Nanobody variants against the TRM112-like protein At1g22270

An arginine next to the N-terminal methionine was the most distinctive residue of this site, placing a positive charge beside a largely hydrophobic helical surface. The target was the multifunctional methyltransferase subunit TRM112-like protein At1g22270, and the binder was a 118-residue nanobody. All structures and effects below were computed, with nothing measured in a lab.

Target sequence: MRLLTHNMLSSNIKGVANGFPLKIEVEKVVQKEVDFNIDFLKNMFYKVEWKALAEASRTMGYAELPENADAAMLESDDFLHKFHHALLELHLEEGALVCPETGRKFPVTKGIPNMLLHEDEV

Starting nanobody: EVQLVESGGGLVQPGGSLTLSCAASGFTFSLNFMAWYRQAPGKKRELVAAIDPLGDALYMDSVKGRFTISRDNAKNSVYLQMNSLRAEDTAVYYCARRDITLKGATSWGQGTLVTVSS

Predicted complex (target, then binder):
């Protein structure tokens, strides 16, 4: 699971008001090379929840992202490469995603999260 | 206008296979998560599989290893390969577009019926 996917996911457990961001429990992180694409990164910057990405990146062992970011930083090649690496190239291979309110765990195995949040959980 | 058109549903025997297709238009397909949901009779709609803009997939546990989601950004299309079909897979299957943000609009197709019966 790359952090782009983590930034989209939330816990929809019945009675949960704030299921985002999911906490990350890391057992294994892998890096997978992704082709650099400035236009994709600039479009994604306005869609991501930055603080959630920065916190998740640190948990995954990559501490190069600033805690806060703004659109002016998109003019920096150094920032864009760090954003690219954190967003797209870090993969949670083994571990869990954890509901921040309930502590319910959603396992990640072979890089694929198991999302149990469907009608049986509501 | 966002349009999602599913196809490939039908009647199939248990253990059989189907490929669902979804043709998308009216949005920047390559920037969006695509998903398949299903709704069985008397049940709520549930996520089956999702795929990120770069091809990374997630699955519900009951379909993992049997279903494969894929996308073709050049054709603005998303697919669901369904293998080893079971009676409990009988449902209307919906293609969905989802923005990455929690407030992003979810857009739905009209659905395609899959019936698995012996």
């Amino acid at each position: 699971m790359r952090l782009l996917t983590h930034n989209m996911l939330s816990s929809n457990i019945k009675g949960v008001a704030n299921g985002f961001p999911l906490k990350i429990e890391v057992e294994k992180v892998v890096q997978k090379e992704v082709d650099f694409n400035i236009d994709f990164l600039k479009n994604m910057f306005y869609k991501v929840e930055w603080k959630a990405l920065a916190e998740a990146s640190r948990t995954m062992g990559y501490a190069e992202l600033p805690e806060n970011a703004d659109a002016a930083m998109l003019e920096s090649d150094d920032f864009l490469h760090k954003f690219h690496h954190a967003l797209l190239e870090l993969h949670l291979e083994e571990g869990a995603l954890v509901c921040p309110e309930t502590g319910r765990k959603f396992p990640v195995t072979k890089g694929i999260p198991n999302m149990l949040l469907h009608e049986d959980e509501v | 206008e966002v349009q999602l058109v599913e196809s490939g549903g039908g009647l199939v025997q248990p253990g059989g296979s189907l490929t669902l297709s979804c043709a998308a238009s009216g949005f920047t397909f390559s920037l969006n998560f695509m998903a398949w949901y299903r709704q069985a009779p008397g049940k709520k709609r549930e996520l089956v599989a999702a795929i990120d803009p770069l091809g990374d997939a997630l699955y519900m546990d009951s379909v993992k290893g049997r279903f494969t989601i894929s996308r073709d950004n050049a054709k603005n299309s998303v697919y669901l390969q369904m293998n080893s079909l079971r009676a409990e897979d009988t449902a209307v299957y919906y293609c969905a577009r989802r923005d990455i943000t929690l407030k992003g609009a979810t857009s739905w197709g009209q659905g395609t019926l899959v019936t698995v019966s012996s």

Residues are numbered sequentially along each chain, not by an antibody scheme. In the starting model, the binder's CDR1 residues L31 and F33 lay against the target's helices. In CDR2, D52 formed a salt bridge with that arginine, target R2, while P53 and L54 covered nearby hydrophobic residues. CDR3 reached target K47 through D99, I100 and T101. Each design was made from the running best, initially this starting nanobody, and compared with it.

1. L31D/P53F/L54D had a strongly negative predicted effect. Binder L31 had rested on target F40, N43 and M44, P53 on target L4 and F40, and L54 on target R2 and L88. The variant could not be placed reliably on the target. Putting carboxylates against nonpolar surface and replacing a compact proline with a large ring were all plausible causes, but this design did not separate them.

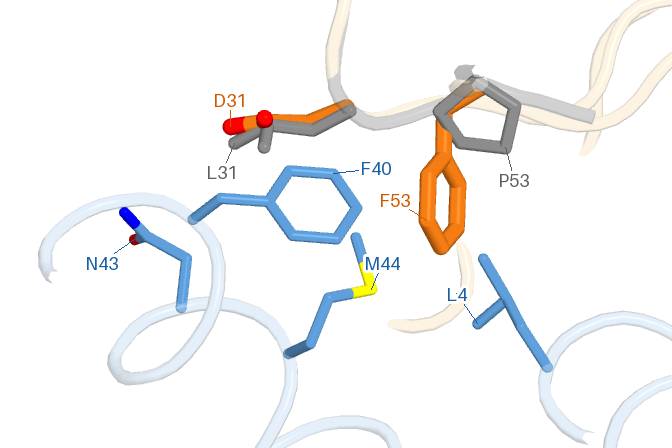
L31D and P53F laid onto the earlier pose near target L4, F40, N43 and M44, with old side chains gray, new ones orange and target residues blue. Only one of the repeated predictions is pictured each time, with dashes for its possible hydrogen bonds; the discussion ignores those that don't recur across predictions.

2. For L54D/D56Y/I100L, the predicted effect was strongly negative. Binder D56 in CDR2 had only grazed target M1, R2 and H91, whereas I100 had sat against target L4, M8 and K47. No dependable binding arrangement emerged, so there were no new contacts to read. L54D was shared with the first design, which made it a suspect without clearing the other changes.

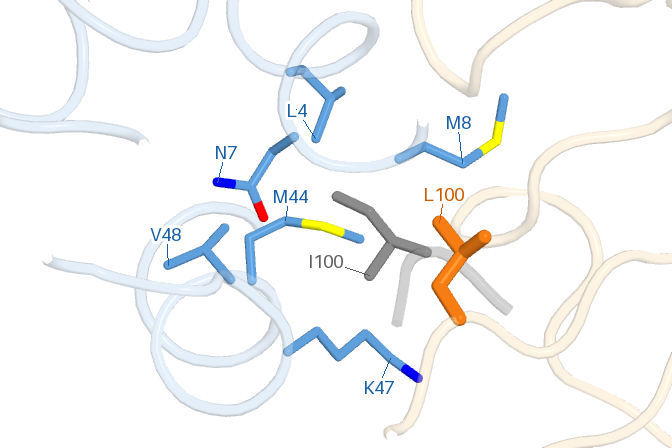
I100L laid onto the earlier pose, among target L4, N7, M8, M44, K47 and V48.

3. D56E alone was about neutral in predicted effect, and the starting nanobody remained the running best. With its extra methylene, the glutamate lay against target M1 and R2 and hydrogen-bonded to the R2 backbone and to H91. Binder L58 also picked up target T5, but I100 lost target L4 and L102 lost target F20. The gains in CDR2 may have been offset by the losses in CDR3.

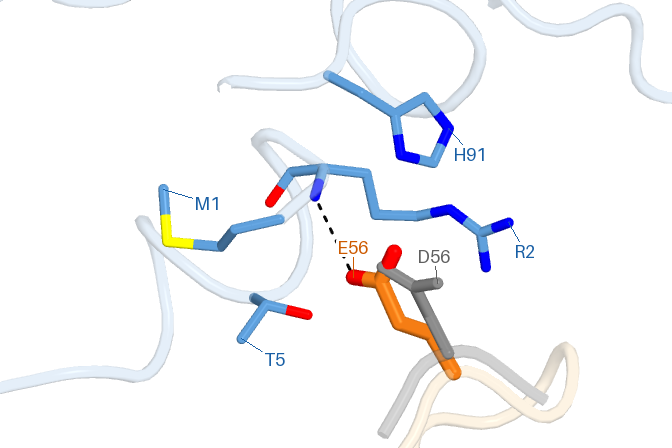
D56E beside target M1, R2, T5 and H91.

4. The predicted effect of D99I/I100V was negative. Binder D99 had formed a salt bridge with target K47, which the isoleucine hardly reached. At position 100, the shorter valine kept target M8 and K47 but no longer met L4. Either the missing charge pair or the reduced hydrophobic coverage could have accounted for the decline.

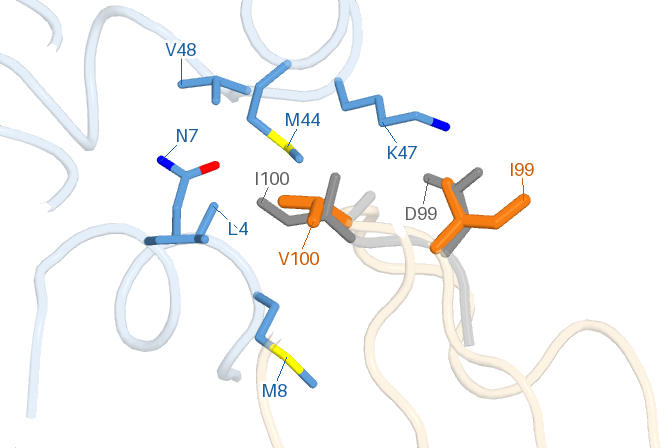
D99I and I100V with target L4, M8, K47 and their neighbours.

5. L31D/L54D/I100F gave a large negative predicted effect. All three original side chains were aliphatic and had touched hydrophobic target residues: L31 at F40 and M44, L54 at L88, and I100 at L4 and M8. The variant had no trustworthy pose. Burying aspartates is costly because they must shed water, and the phenylalanine may also have fitted poorly.

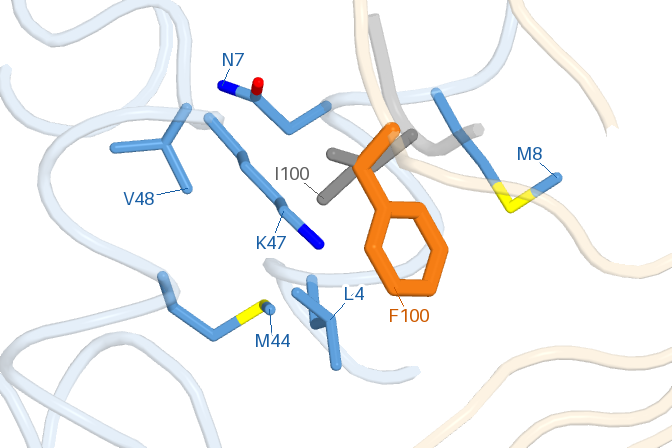
I100F and target L4, N7, M8, M44, K47 and V48.

6. With L58D/T101I/L102H, the predicted effect was negative. Binder position 58 in CDR2 moved from target P113 to L116, which the binder's framework L47 now also touched. In CDR3, I101 kept target K47 and added V48, and H102 stayed on target F20. Lost packing thus offered little explanation, although an aspartate against a leucine was probably a poorer match than a leucine against a proline.

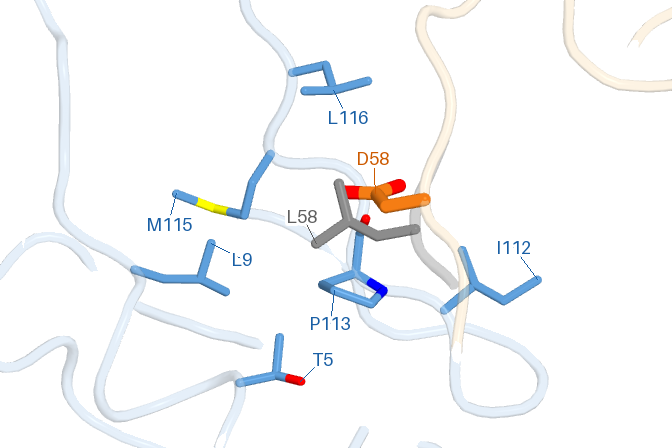
L58D near target T5, L9, I112, P113, M115 and L116.

7. D56Y/L58E was strongly negative in its predicted effect. It put a bulky ring at a binder position that had only skimmed target M1, R2 and H91, and a charge where L58 had leaned on target P113. The complex could not be modelled with confidence. Both tyrosine at 56 and an acid at 58 had appeared in earlier unfavorable designs, but neither was tested alone.

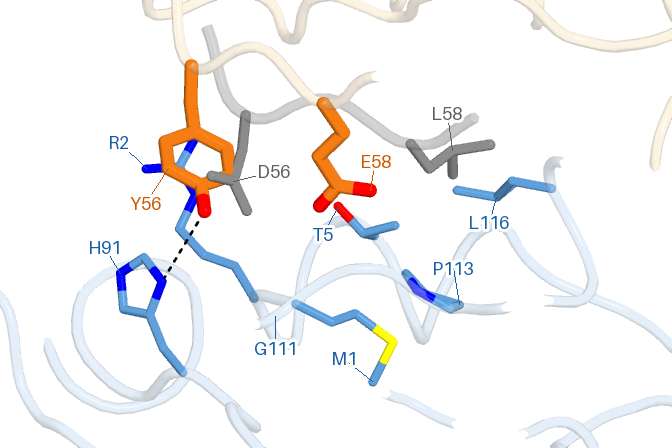
D56Y and L58E with target M1, R2, H91, P113 and nearby residues.

8. A strongly negative predicted effect followed from D52Y/P53V/I100F. The design removed the binder carboxylate that had paired with target R2, replaced the proline lying on target L4 and F40, and enlarged the residue facing target L4, M8 and K47. No convincing pose remained. Loss of the salt bridge was one reasonable explanation, as was crowding by the new aromatic rings.

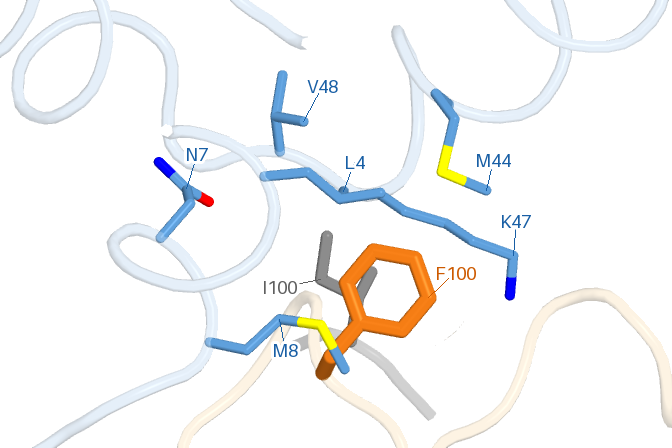
I100F shown against target L4, M8, M44, K47 and adjacent residues.

9. L31N/K103R had a positive predicted effect and became the running best. Binder K103 in CDR3 had made no stable contact, whereas R103 hydrogen-bonded to target N7, including its backbone, and lay against M8 and F20. Binder L102 gave up F20, and N31 kept target M44 but lost F40 and N43. Arginine, whose flat guanidinium can both donate hydrogen bonds and pack, looked the likelier source of the gain, though no variant isolated it.

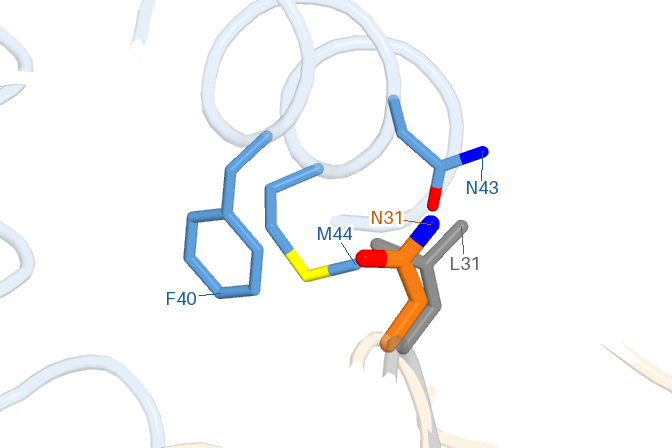
L31N next to target F40, N43 and M44.

10. D56E, made this time on the L31N/K103R background, had a negative predicted effect. Here binder D56 already formed a salt bridge with target R2 and a hydrogen bond with H91. Glutamate kept the H91 bond but traded the salt bridge for packing on M1 and R2 and a bond to the R2 backbone. Binder D52 also lost a hydrogen bond to target T5, while I100 gained target N7. A change that had been neutral earlier apparently had more to disturb in this setting.

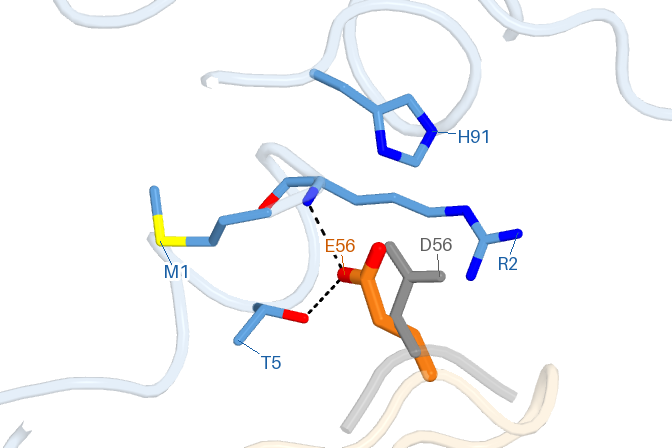
D56E among target M1, R2, T5 and H91.

11. The predicted effect of Y59V was negative. Binder Y59 in CDR2 had only brushed the target stretch from I112 to M115, and valine kept just a faint touch on I112. Binder D56 gained packing on target R2. Such light contacts did not explain the result well; the tyrosine may have helped support the shape of CDR2.

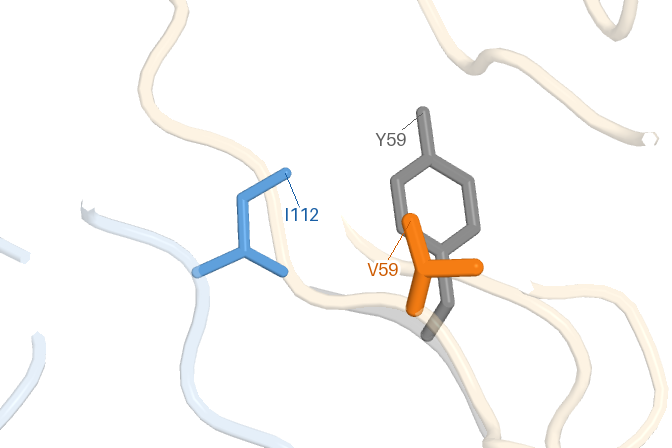
Y59V beside target I112.

12. N31L/D56E/L58W produced a positive predicted effect and was carried forward as the running best. The restored L31 covered target F40, N43, M44 and K47. Binder E56 kept the salt bridge to target R2 but not the bond to H91, and W58 lay on target I112 and L116, where leucine had met L9 and P113. The nanobody shifted: its I100 gained target N7 and M44, and hydrogen bonds from D52 to target T5 and from D61 to target N114 were lost. Broader hydrophobic coverage may have outweighed those losses, but the credit belonged to the combination.

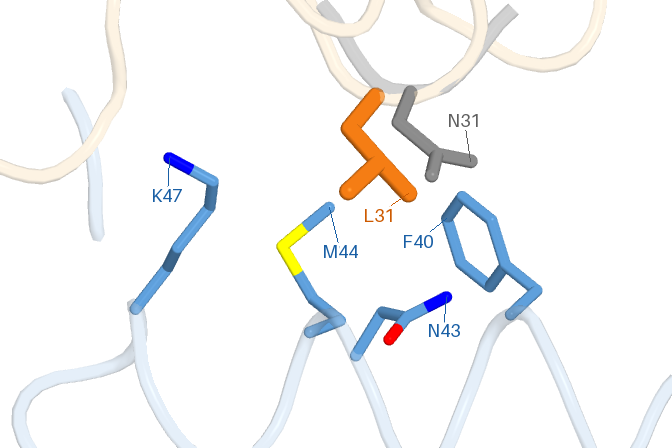
N31L facing target F40, N43, M44 and K47.

13. For D52M/T101E, the predicted effect was large and negative. Binder D52 had been paired with target R2, and T101 had rested on target K47. The variant found no reliable placement. Methionine could not replace the charge pair, and any attraction between the new glutamate and K47 was evidently not enough. As in design 8, the result suggested a need for the acid at 52 without isolating it.

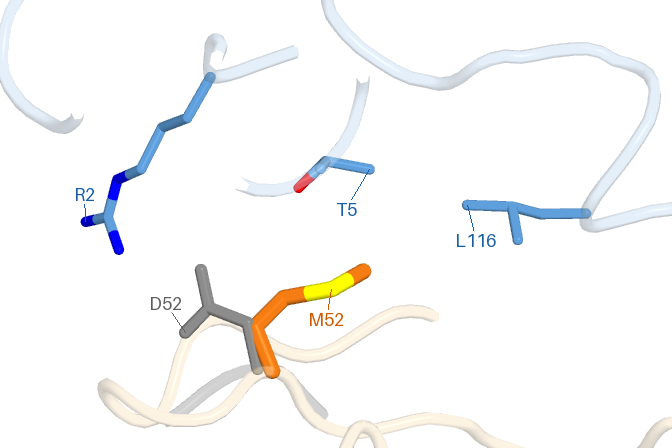
D52M with target R2, T5 and L116.

14. I100W had a negative predicted effect. Tryptophan kept the isoleucine's contacts with target N7, M8, M44 and K47 and added L4. However, binder D99 lost its salt bridge to K47, and T101 came away from the same lysine. The large ring seemed to gain its extra surface at the expense of its CDR3 neighbours.

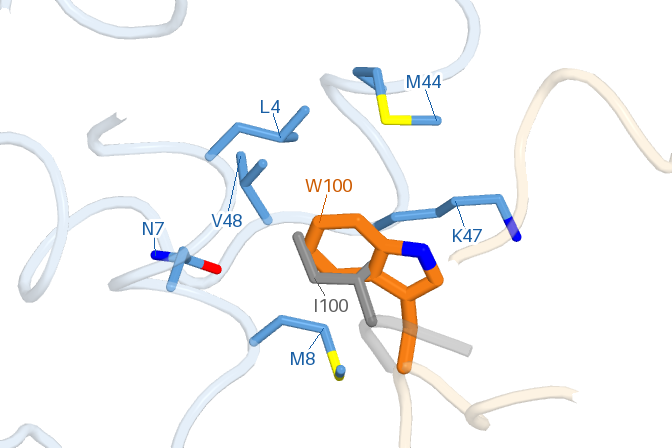
I100W amid target L4, N7, M8, M44, K47 and V48.

15. G104R was positive in predicted effect, and this design took over as the running best. The CDR3 glycine had scarcely touched target M8, while arginine reached target E121 in the acidic C-terminal tail. The contact was packing rather than a salt bridge, although the opposite charges probably helped. Elsewhere, binder E56 exchanged its salt bridge with target R2 for hydrogen bonds to the R2 backbone and H91, W58 gained target P113 and lost I112, and L31 lost target K47. The benefit therefore need not have been purely local.

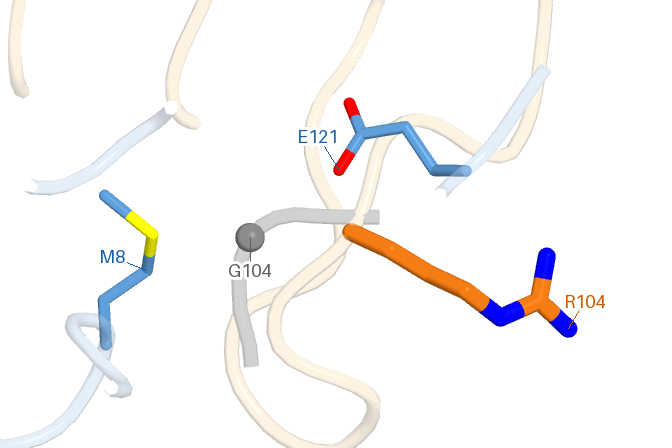
G104R with target M8 and E121.

16. L54D on its own had a strongly negative predicted effect. Binder L54 had nestled against target R2, F40 and L88, and aspartate replaced that packing with a salt bridge to R2. Binder E56 also switched to a salt bridge with R2, losing its hydrogen bonds to the R2 backbone and H91, and W58 left target P113. New contacts from binder L31 to target K47 and from P53 to target M44 did not compensate. Hydrophobic cover at 54 appeared to matter far more than another charge pair, consistent with designs 1, 2 and 5.

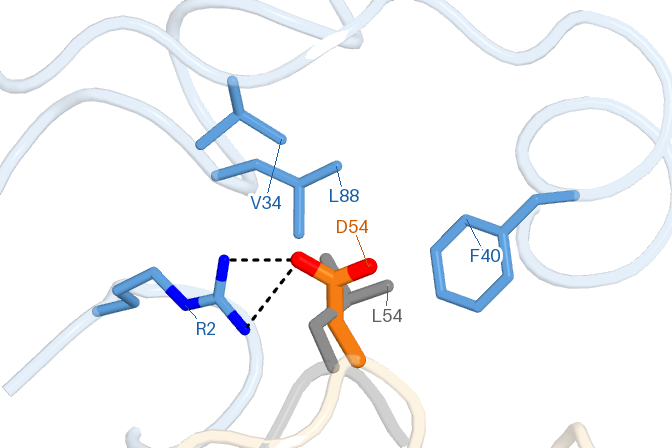
L54D near target R2, V34, F40 and L88.

17. With E56S/R104H, the predicted effect was negative. Serine still hydrogen-bonded to target R2 but lacked the glutamate's packing there and its bond to target H91. Histidine stayed on target E121, though it would be mostly uncharged at neutral pH. The binder's framework K44 gained a salt bridge with target D120, and W58 gained target L9. Shorter reach at 56, less charge at 104, or both could have outweighed these additions.

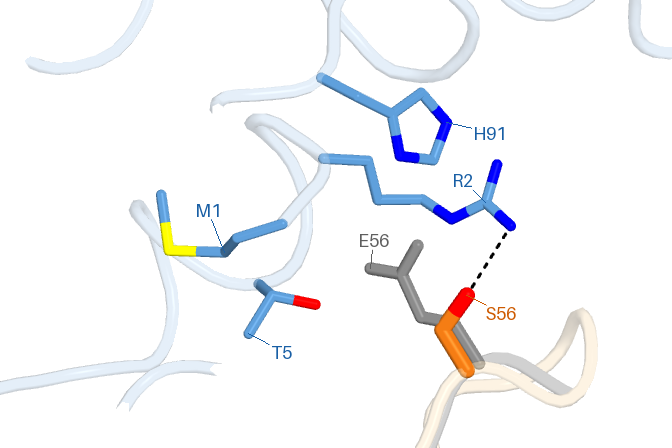
E56S alongside target M1, R2, T5 and H91.

18. The predicted effect of W58Y was negative. In the running best, binder W58 spanned target T5, M8 and P113. Tyrosine retained T5 and P113 but lost M8, suggesting that the larger indole better filled the space between the target's first helix and the loop carrying P113.

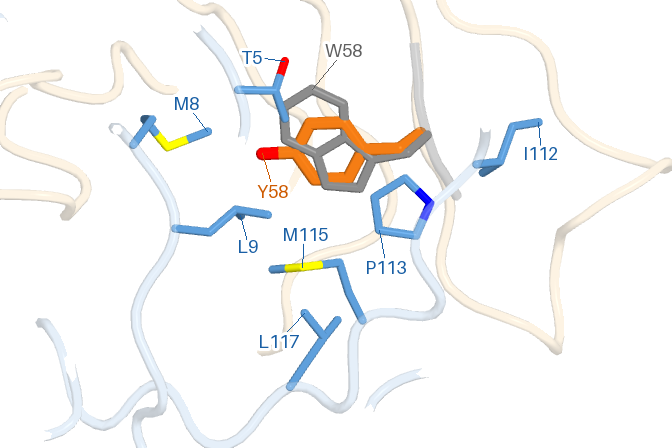
W58Y with target T5, M8, P113 and surrounding residues.

The best design overall was design 15, which differed from the starting nanobody by D56E/L58W/K103R/G104R. Together these changes had a strongly positive predicted effect relative to the start, and the interface was modelled with confidence.

Final nanobody: EVQLVESGGGLVQPGGSLTLSCAASGFTFSLNFMAWYRQAPGKKRELVAAIDPLGEAWYMDSVKGRFTISRDNAKNSVYLQMNSLRAEDTAVYYCARRDITLRRATSWGQGTLVTVSS

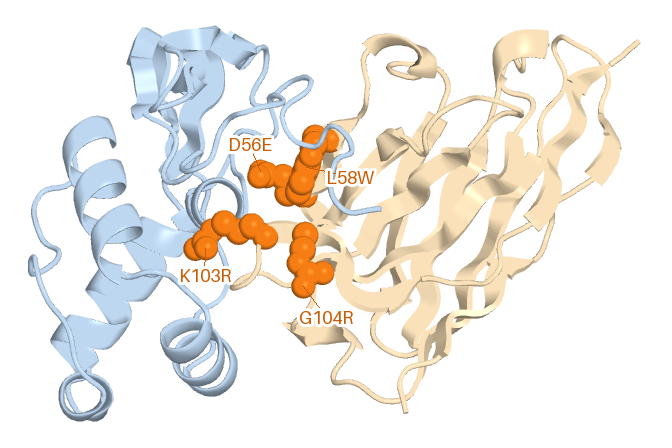
The whole final complex, with the target pale blue, the binder pale orange and the side chains that differ from the start as orange spheres.

The predictions favored a binder that covered the target's helical surface with hydrophobic side chains. In the final model, binder L31 lay on target F40, N43 and M44, F33 on L4, T5 and M8, P53 on L4 and F40, and L54 on R2, F40 and L88. Leucine at 54 had the clearest support, while position 31 tolerated asparagine in one favorable combination. Single changes also favored tryptophan over tyrosine at 58, tyrosine over valine at 59, and isoleucine over tryptophan at 100.

Around that core, the predictions favored polar groups with suitable partners. These were aspartate at 52 for target R2, aspartate at 99 near target K47, and an acid at 56 for target R2 and H91, although glutamate there was never an improvement by itself. Arginine at 103 engaged target N7, M8 and F20. Arginine at 104 joined binder Y37, R98 and the A105 backbone around target E121, while framework L47 and D61 met target L117 and N114, respectively.

The clearest thing to avoid was aspartate at 54, even though it could pair with target R2. Acids at 31 or 58, tyrosine at 56, phenylalanine at 100 and replacements of D52, P53 or D99 were also disfavored, though only in combination with other changes. In these models, a new contact was of little value when it displaced the hydrophobic packing or charge pairs already in place.